Q: The target is a rhodanese domain-containing protein from Nautiliaceae, possibly just one domain of it, and its site spans helices and neighboring loops. The binder is a 92-residue minibinder.

Target: MLKYATPAGLKEIRTNIDEFLKLYKEDKAVLIDIRMPFEKKVWGLKFTIELSPEELEANLDKLPKDKLIVTACPGNGRSPYAAIYLKEKGFNAKYLEEGLIELMKKLKGAEAKNFLS

Starting design: GIRATRNEYFRLSDDGDLVLVARIEAFREGGSEPVWAGRITQDLDGFFDMEYEFLDEDLSDDESRVLILVILKAMATAMRTLQARREARLAQ

This is the structural model for those sequences.
Amino acid sequence: MLKYATPAGLKEIRTNIDEFLKLYKEDKAVLIDIRMPFEKKVWGLKFTIELSPEELEANLDKLPKDKLIVTACPGNGRSPYAAIYLKEKGFNAKYLEEGLIELMKKLKGAEAKNFLS
Amino acid sequence: GIRATRNEYFRLSDDGDLVLVARIEAFREGGSEPVWAGRITQDLDGFFDMEYEFLDEDLSDDESRVLILVILKAMATAMRTLQARREARLAQ
Repeated sequence: MLKYATPAGLKEIRTNIDEFLKLYKEDKAVLIDIRMPFEKKVWGLKFTIELSPEELEANLDKLPKDKLIVTACPGNGRSPYAAIYLKEKGFNAKYLEEGLIELMKKLKGAEAKNFLS
Repeated sequence: GIRATRNEYFRLSDDGDLVLVARIEAFREGGSEPVWAGRITQDLDGFFDMEYEFLDEDLSDDESRVLILVILKAMATAMRTLQARREARLAQ
């Protein structure tokens, strides 16, 4: 069984908002929004790479091999499996523990300006 | 190979609210016991909740790679189906 495809292994491939934001600002990480298209019609974060789970396999060549790839959904029900998939394809991947909703809340107001600076 | 089954239905939550459910089970080809199971629920406000369980720790690396892809595709199909059923119910 794959190293990360267990409950304990999923905990080893998680990251958090603060770590992600630091790495993204340093150009060392990217975020994949793996939500379905019908979810993305309502809201999204413009700096993300938008790829639904079904699109990952066909778009692997668009993902950086030299950065941390963070997968995210609104919470964390889907993103761990996407991260495992990408790790098995040779990417340095983790999932965002708090999810896109908490990230969006973090980036409101002055925090959004600081993130972009 | 890995194959998956899906079963979609309605149920009542512990609070008595109606929710839509997709139960997903994955099997080795020819197997009768699931190696993985998951449940996706969507309430009538549209919020999803998801629970998953690895049921067999003896999968080979190749079987596990196939399982992960099957899970991702089954989740997407289930969410599409639940969303469509919710939209149809709300139109009535």

How do they meet?

A: The binder lays its helix and part of its sheet across target Y81, I84 and Y85, reaching target L2 at one end and target M36, F38 and E54 at the other. All structures and outcomes here are computed predictions, not binding measurements.

Q: What does I71Q, in the binder's helix, do?

A: It ranks far lower than the starting design, which remains the running best. Isoleucine rests against target Y81, whereas the mutant has no reliably predicted binding arrangement. A polar amide probably suits this spot poorly, since burying it costs hydrogen bonds to water.

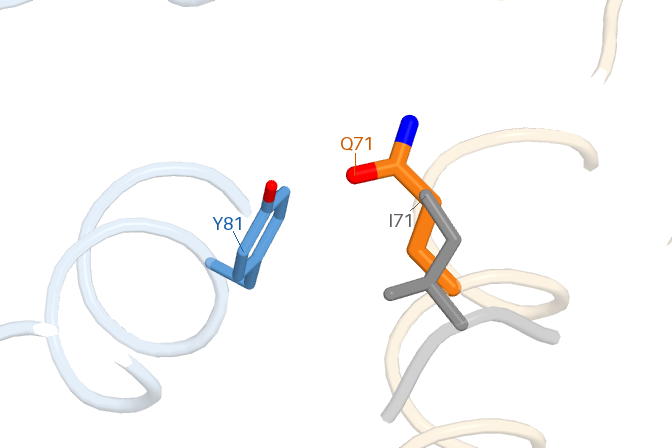
I71Q is shown beside target Y81, with the old side chain gray, the new one orange and target residues blue. Only one of the repeated predictions is pictured each time, with dashes for its possible hydrogen bonds; a bond that most other predictions lack is treated as absent in the text.

Q: And F54L, on the fourth strand?

A: The ranking hardly moves, so the edit is dropped. Phenylalanine touches target M1, A5, T6 and Y81. The smaller leucine meets target L2 instead, as do binder L67 and I68, so rearranged packing may offset the missing ring.

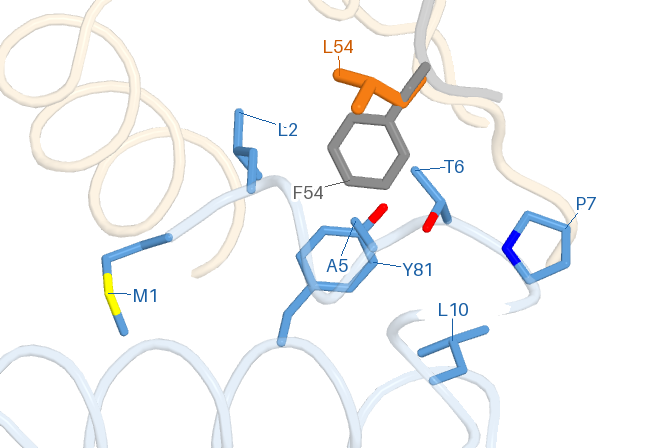
F54L is shown with target M1, L2, A5, T6 and Y81.

Q: What about Y52F, on the same strand?

A: This mutant comes out ahead in the prediction and becomes the running best. Tyrosine lies against target G77 and Y81, and phenylalanine keeps the Y81 contact. The hydroxyl at the ring's tip has no hydrogen bond to the target, so removing it may spare an unpaired polar group.

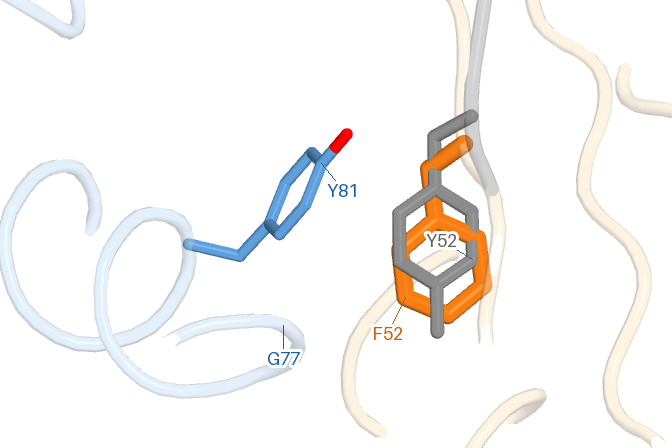
Y52F is shown with target G77 and Y81.

Q: How does M50W, further along that strand, fare?

A: It is a poorer predicted binder, so methionine stays. Tryptophan retains the contact with target R78 and adds target G77. Despite that, a rigid double ring may fit less comfortably than a flexible chain.

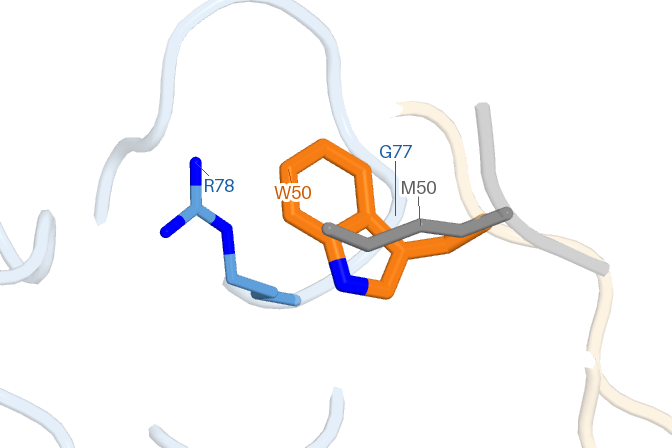
M50W is shown with target G77 and R78.

Q: What happens with F52R/F54L?

A: The pair ranks lower and is set aside. Arginine trades packing against target Y81 for a hydrogen bond to the backbone of target A5, while leucine finds no lasting contact. Binder L59 also loses its backbone hydrogen bond to target M1. Stripping both rings from target Y81 may be the cost, though neither edit can be blamed alone.

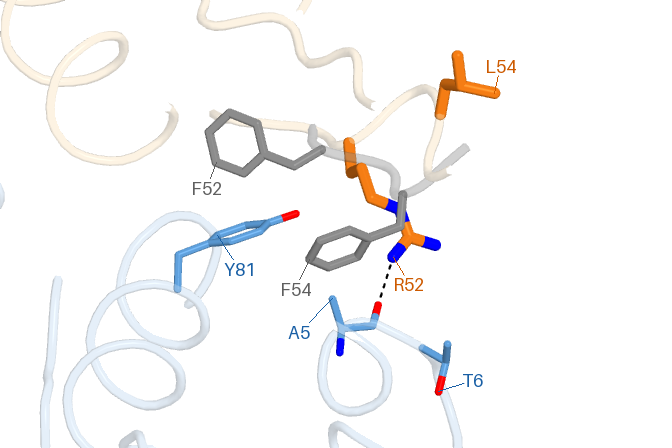
F52R/F54L is shown with target A5, T6 and Y81, the old binder overlaid on the new pose.

Q: And D61E, near the start of the helix?

A: It ranks about level with the running best and is not kept. Both acids only graze target M1 and L2, so extra length with the same charge seems to matter little.

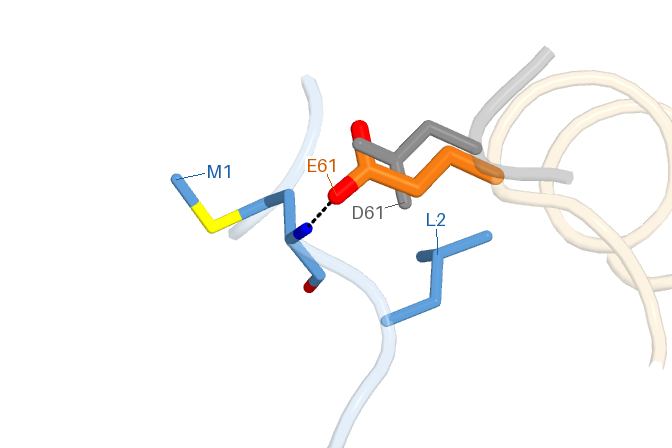
D61E is shown with target M1 and L2.

Q: What about two helix edits, L69I/Q83V?

A: The prediction is essentially unchanged, and neither is carried forward. Isoleucine keeps leucine's contact with target Y85 but loses target E57, and valine touches target F38 as glutamine does. Both positions appear to tolerate some change in shape.

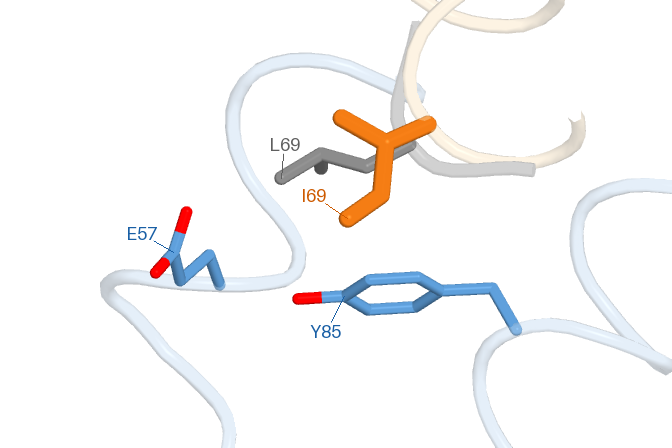
L69I is shown with target E57 and Y85.

Q: How does A76I, also in the helix, do?

A: It comes out far behind. Alanine tucks against target M36 and E54, but with isoleucine the binder cannot be placed with confidence. The helix probably runs too close to the target here for a branched side chain.

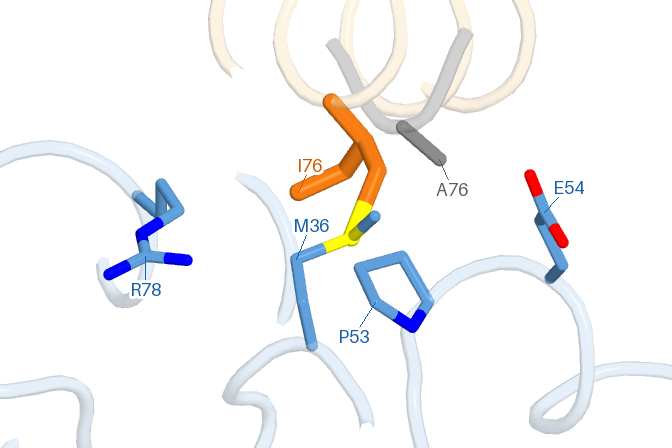
A76I is shown with target M36, P53, E54 and R78.

Q: And A76W/Q83V?

A: This is expected to be a much weaker binder. No dependable complex emerges to replace alanine's fit against target M36 and E54 or glutamine's against target F38. Since Q83V is tolerated alongside L69I, crowding by tryptophan is the likelier cause, although this mutant does not isolate it.

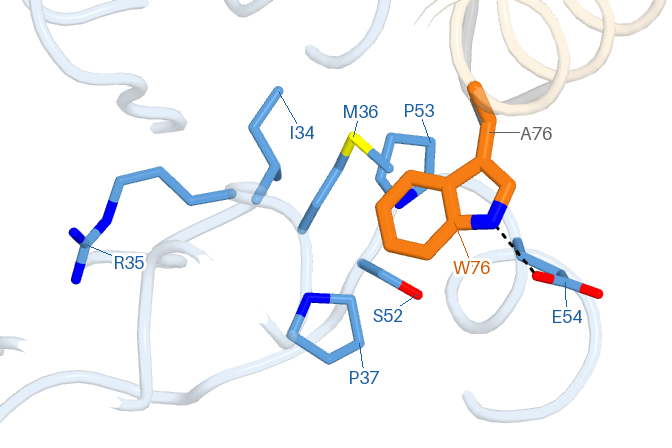
A76W is shown with target residues including M36, P53 and E54.

Q: What does W36Y, on the third strand, do?

A: It ranks far lower, so tryptophan stays. Both residues pack against target Y81 and hydrogen bond to it, so those contacts do not explain the drop. Some packing on target M1 and E88 disappears elsewhere, and the larger ring may also support the binder's own structure.

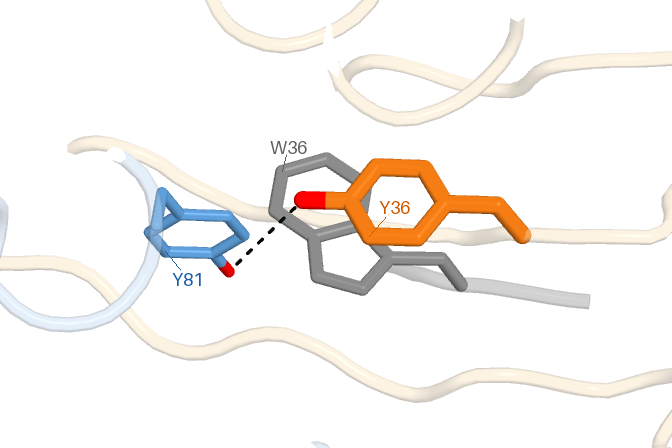
W36Y is shown with target Y81.

Q: What about F52S/I68M, pairing strand and helix?

A: It comes out about even, leaving the running best as it is. Serine replaces ring packing on target Y81 with a hydrogen bond. Methionine keeps isoleucine's contacts with target I84 and Y85 and also reaches Y81, while binder L59 lets go of target M1. Gains and losses may cancel.

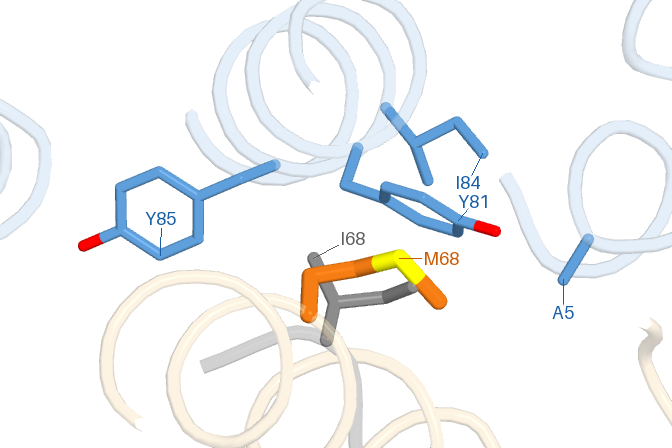
I68M is shown with target A5, Y81, I84 and Y85.

Q: And I68E?

A: That is a far poorer predicted binder, with no trustworthy placement on the target. Isoleucine covers target I84 and Y85, as methionine can. Glutamate would probably bury a charge against this largely nonpolar patch.

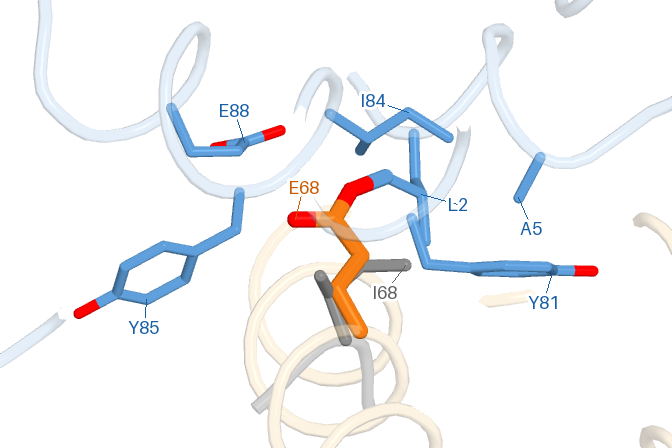
I68E is shown with target residues including Y81, I84, Y85 and E88.

Q: How does F54I/L72Y fare?

A: It ranks far lower, and its binding geometry is uncertain. In the running best, binder F54 touches target M1, A5, T6 and Y81, while binder L72 nestles among target P53, Y81, A82 and Y85. Tyrosine may overfill that hollow, but the edits' effects cannot be separated.

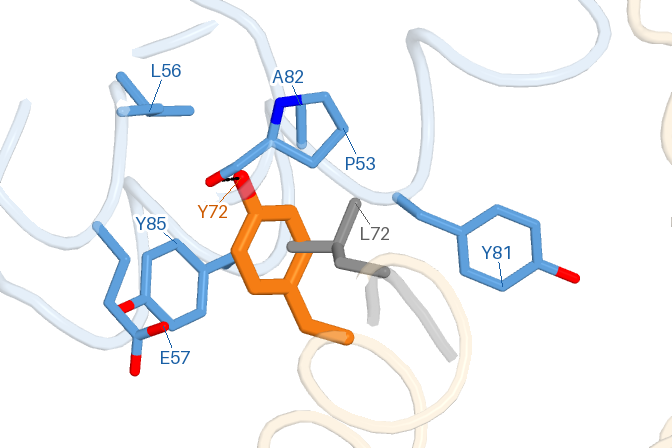
L72Y is shown with target residues including P53, Y81, A82 and Y85.

Q: What about A26V, on the second strand?

A: It ranks higher and joins Y52F in the running best. Neither alanine nor valine keeps any contact with the target, and binder F54 and L59 stop packing against target M1, so the contacts do not explain the gain. Valine favors strands and may steady the binder's sheet.

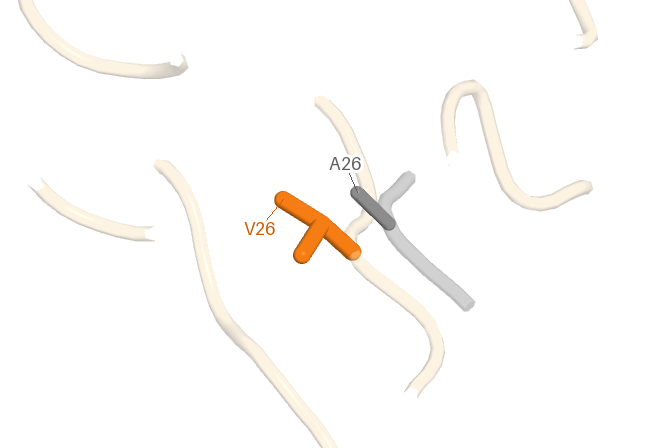
A26V is shown with no target residue near enough to draw.

Q: And R80V/Q83M, late in the helix?

A: The mutant falls far behind in the prediction. Arginine forms a salt bridge with target E54, whereas valine merely brushes target M36. Methionine preserves glutamine's contact with target F38. The lost charge pairing is a plausible cause, though neither edit is seen alone.

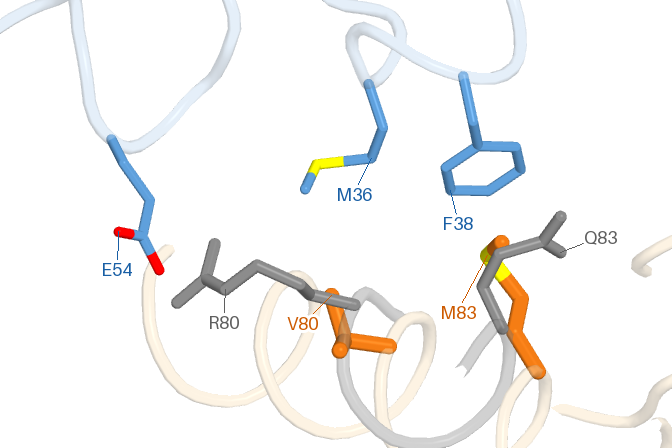
R80V/Q83M is shown with target M36, F38 and E54.

Q: What does the neighboring M79W do?

A: It is expected to be a much weaker binder, and no convincing complex is predicted. Methionine fits against target M36 and R78, where a broad, rigid ring probably cannot follow the same path.

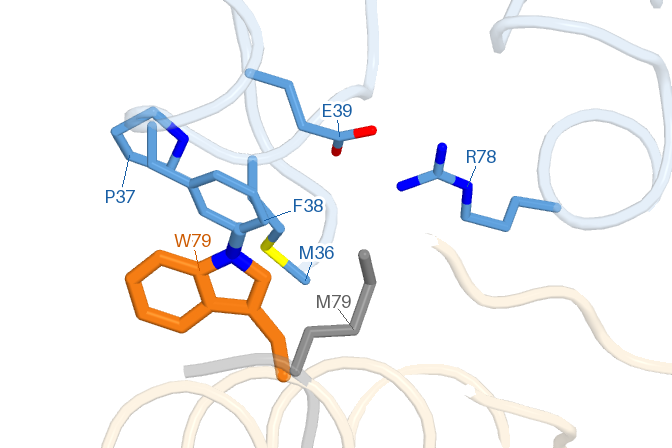
M79W is shown with target M36, P37, F38, E39 and R78.

Q: What about F52Y, restoring the starting residue?

A: It ranks far lower than the running best. Phenylalanine here touches target G77 and Y81, while tyrosine touches only Y81, and binder L69 loses target E57. This agrees with Y52F in suggesting that a hydroxyl on the end of the ring is poorly accommodated.

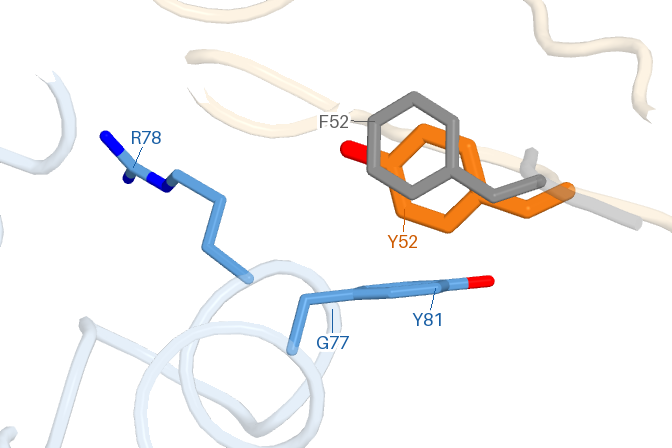
F52Y is shown with target G77, R78 and Y81.

Q: And F52S/Q83E?

A: This is a better predicted binder, and both edits enter the running best. Serine gives up target G77 but touches target Y81 and hydrogen bonds to it, its hydroxyl sitting much nearer the backbone than tyrosine's. Glutamate keeps glutamine's contact with target F38. Binder F48, R65 and M75 gain packing on target E39, L2 and P53, respectively. The binder may settle more snugly, but neither edit earns the credit alone.

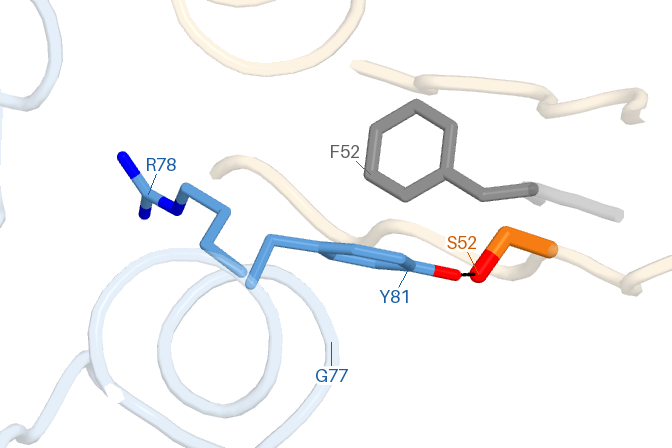
F52S is shown with target G77, R78 and Y81.

Q: How does D61E do on this background?

A: It ranks about the same, so aspartate stays. Aspartate now hydrogen bonds to the backbone of target M1 and L2, while glutamate keeps only the packing against L2. Those bonds apparently add little.

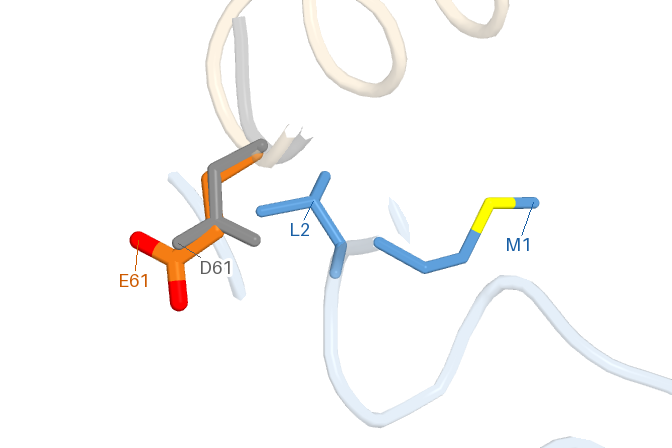
D61E is shown with target M1 and L2.

Q: Which design is best overall?

A: The one carrying A26V/Y52S/Q83E, which ranks far higher than the start and has a confidently predicted interface.

Its sequence: GIRATRNEYFRLSDDGDLVLVARIEVFREGGSEPVWAGRITQDLDGFFDMESEFLDEDLSDDESRVLILVILKAMATAMRTLEARREARLAQ

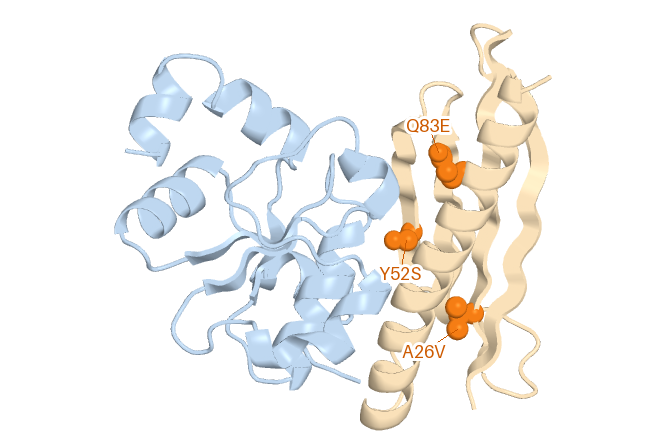
The whole final complex is shown with the target pale blue, the binder pale orange and side chains that differ from the start as orange spheres.

Q: What does this target want from a binder?

A: The predictions favor surrounding target Y81 and its helix with mostly nonpolar side chains: binder I68, I71, L72 and M75 from the helix, and W36 and F54 from the sheet. At binder position 52 they prefer phenylalanine to tyrosine, and a hydrogen-bonding serine does better still when paired with E83. Toward target M36, E54 and R78, they favor a small residue at binder position 76, flexible methionines at 50 and 79, and probably the salt-bridging arginine at 80. Valine at binder position 26 helps from outside the interface, while positions 61, 69 and 83 allow some variation.

They argue against glutamine at binder position 71, a negative charge at 68, tyrosine at 36 or 52, and added bulk at 50, 76, 79 and possibly 72.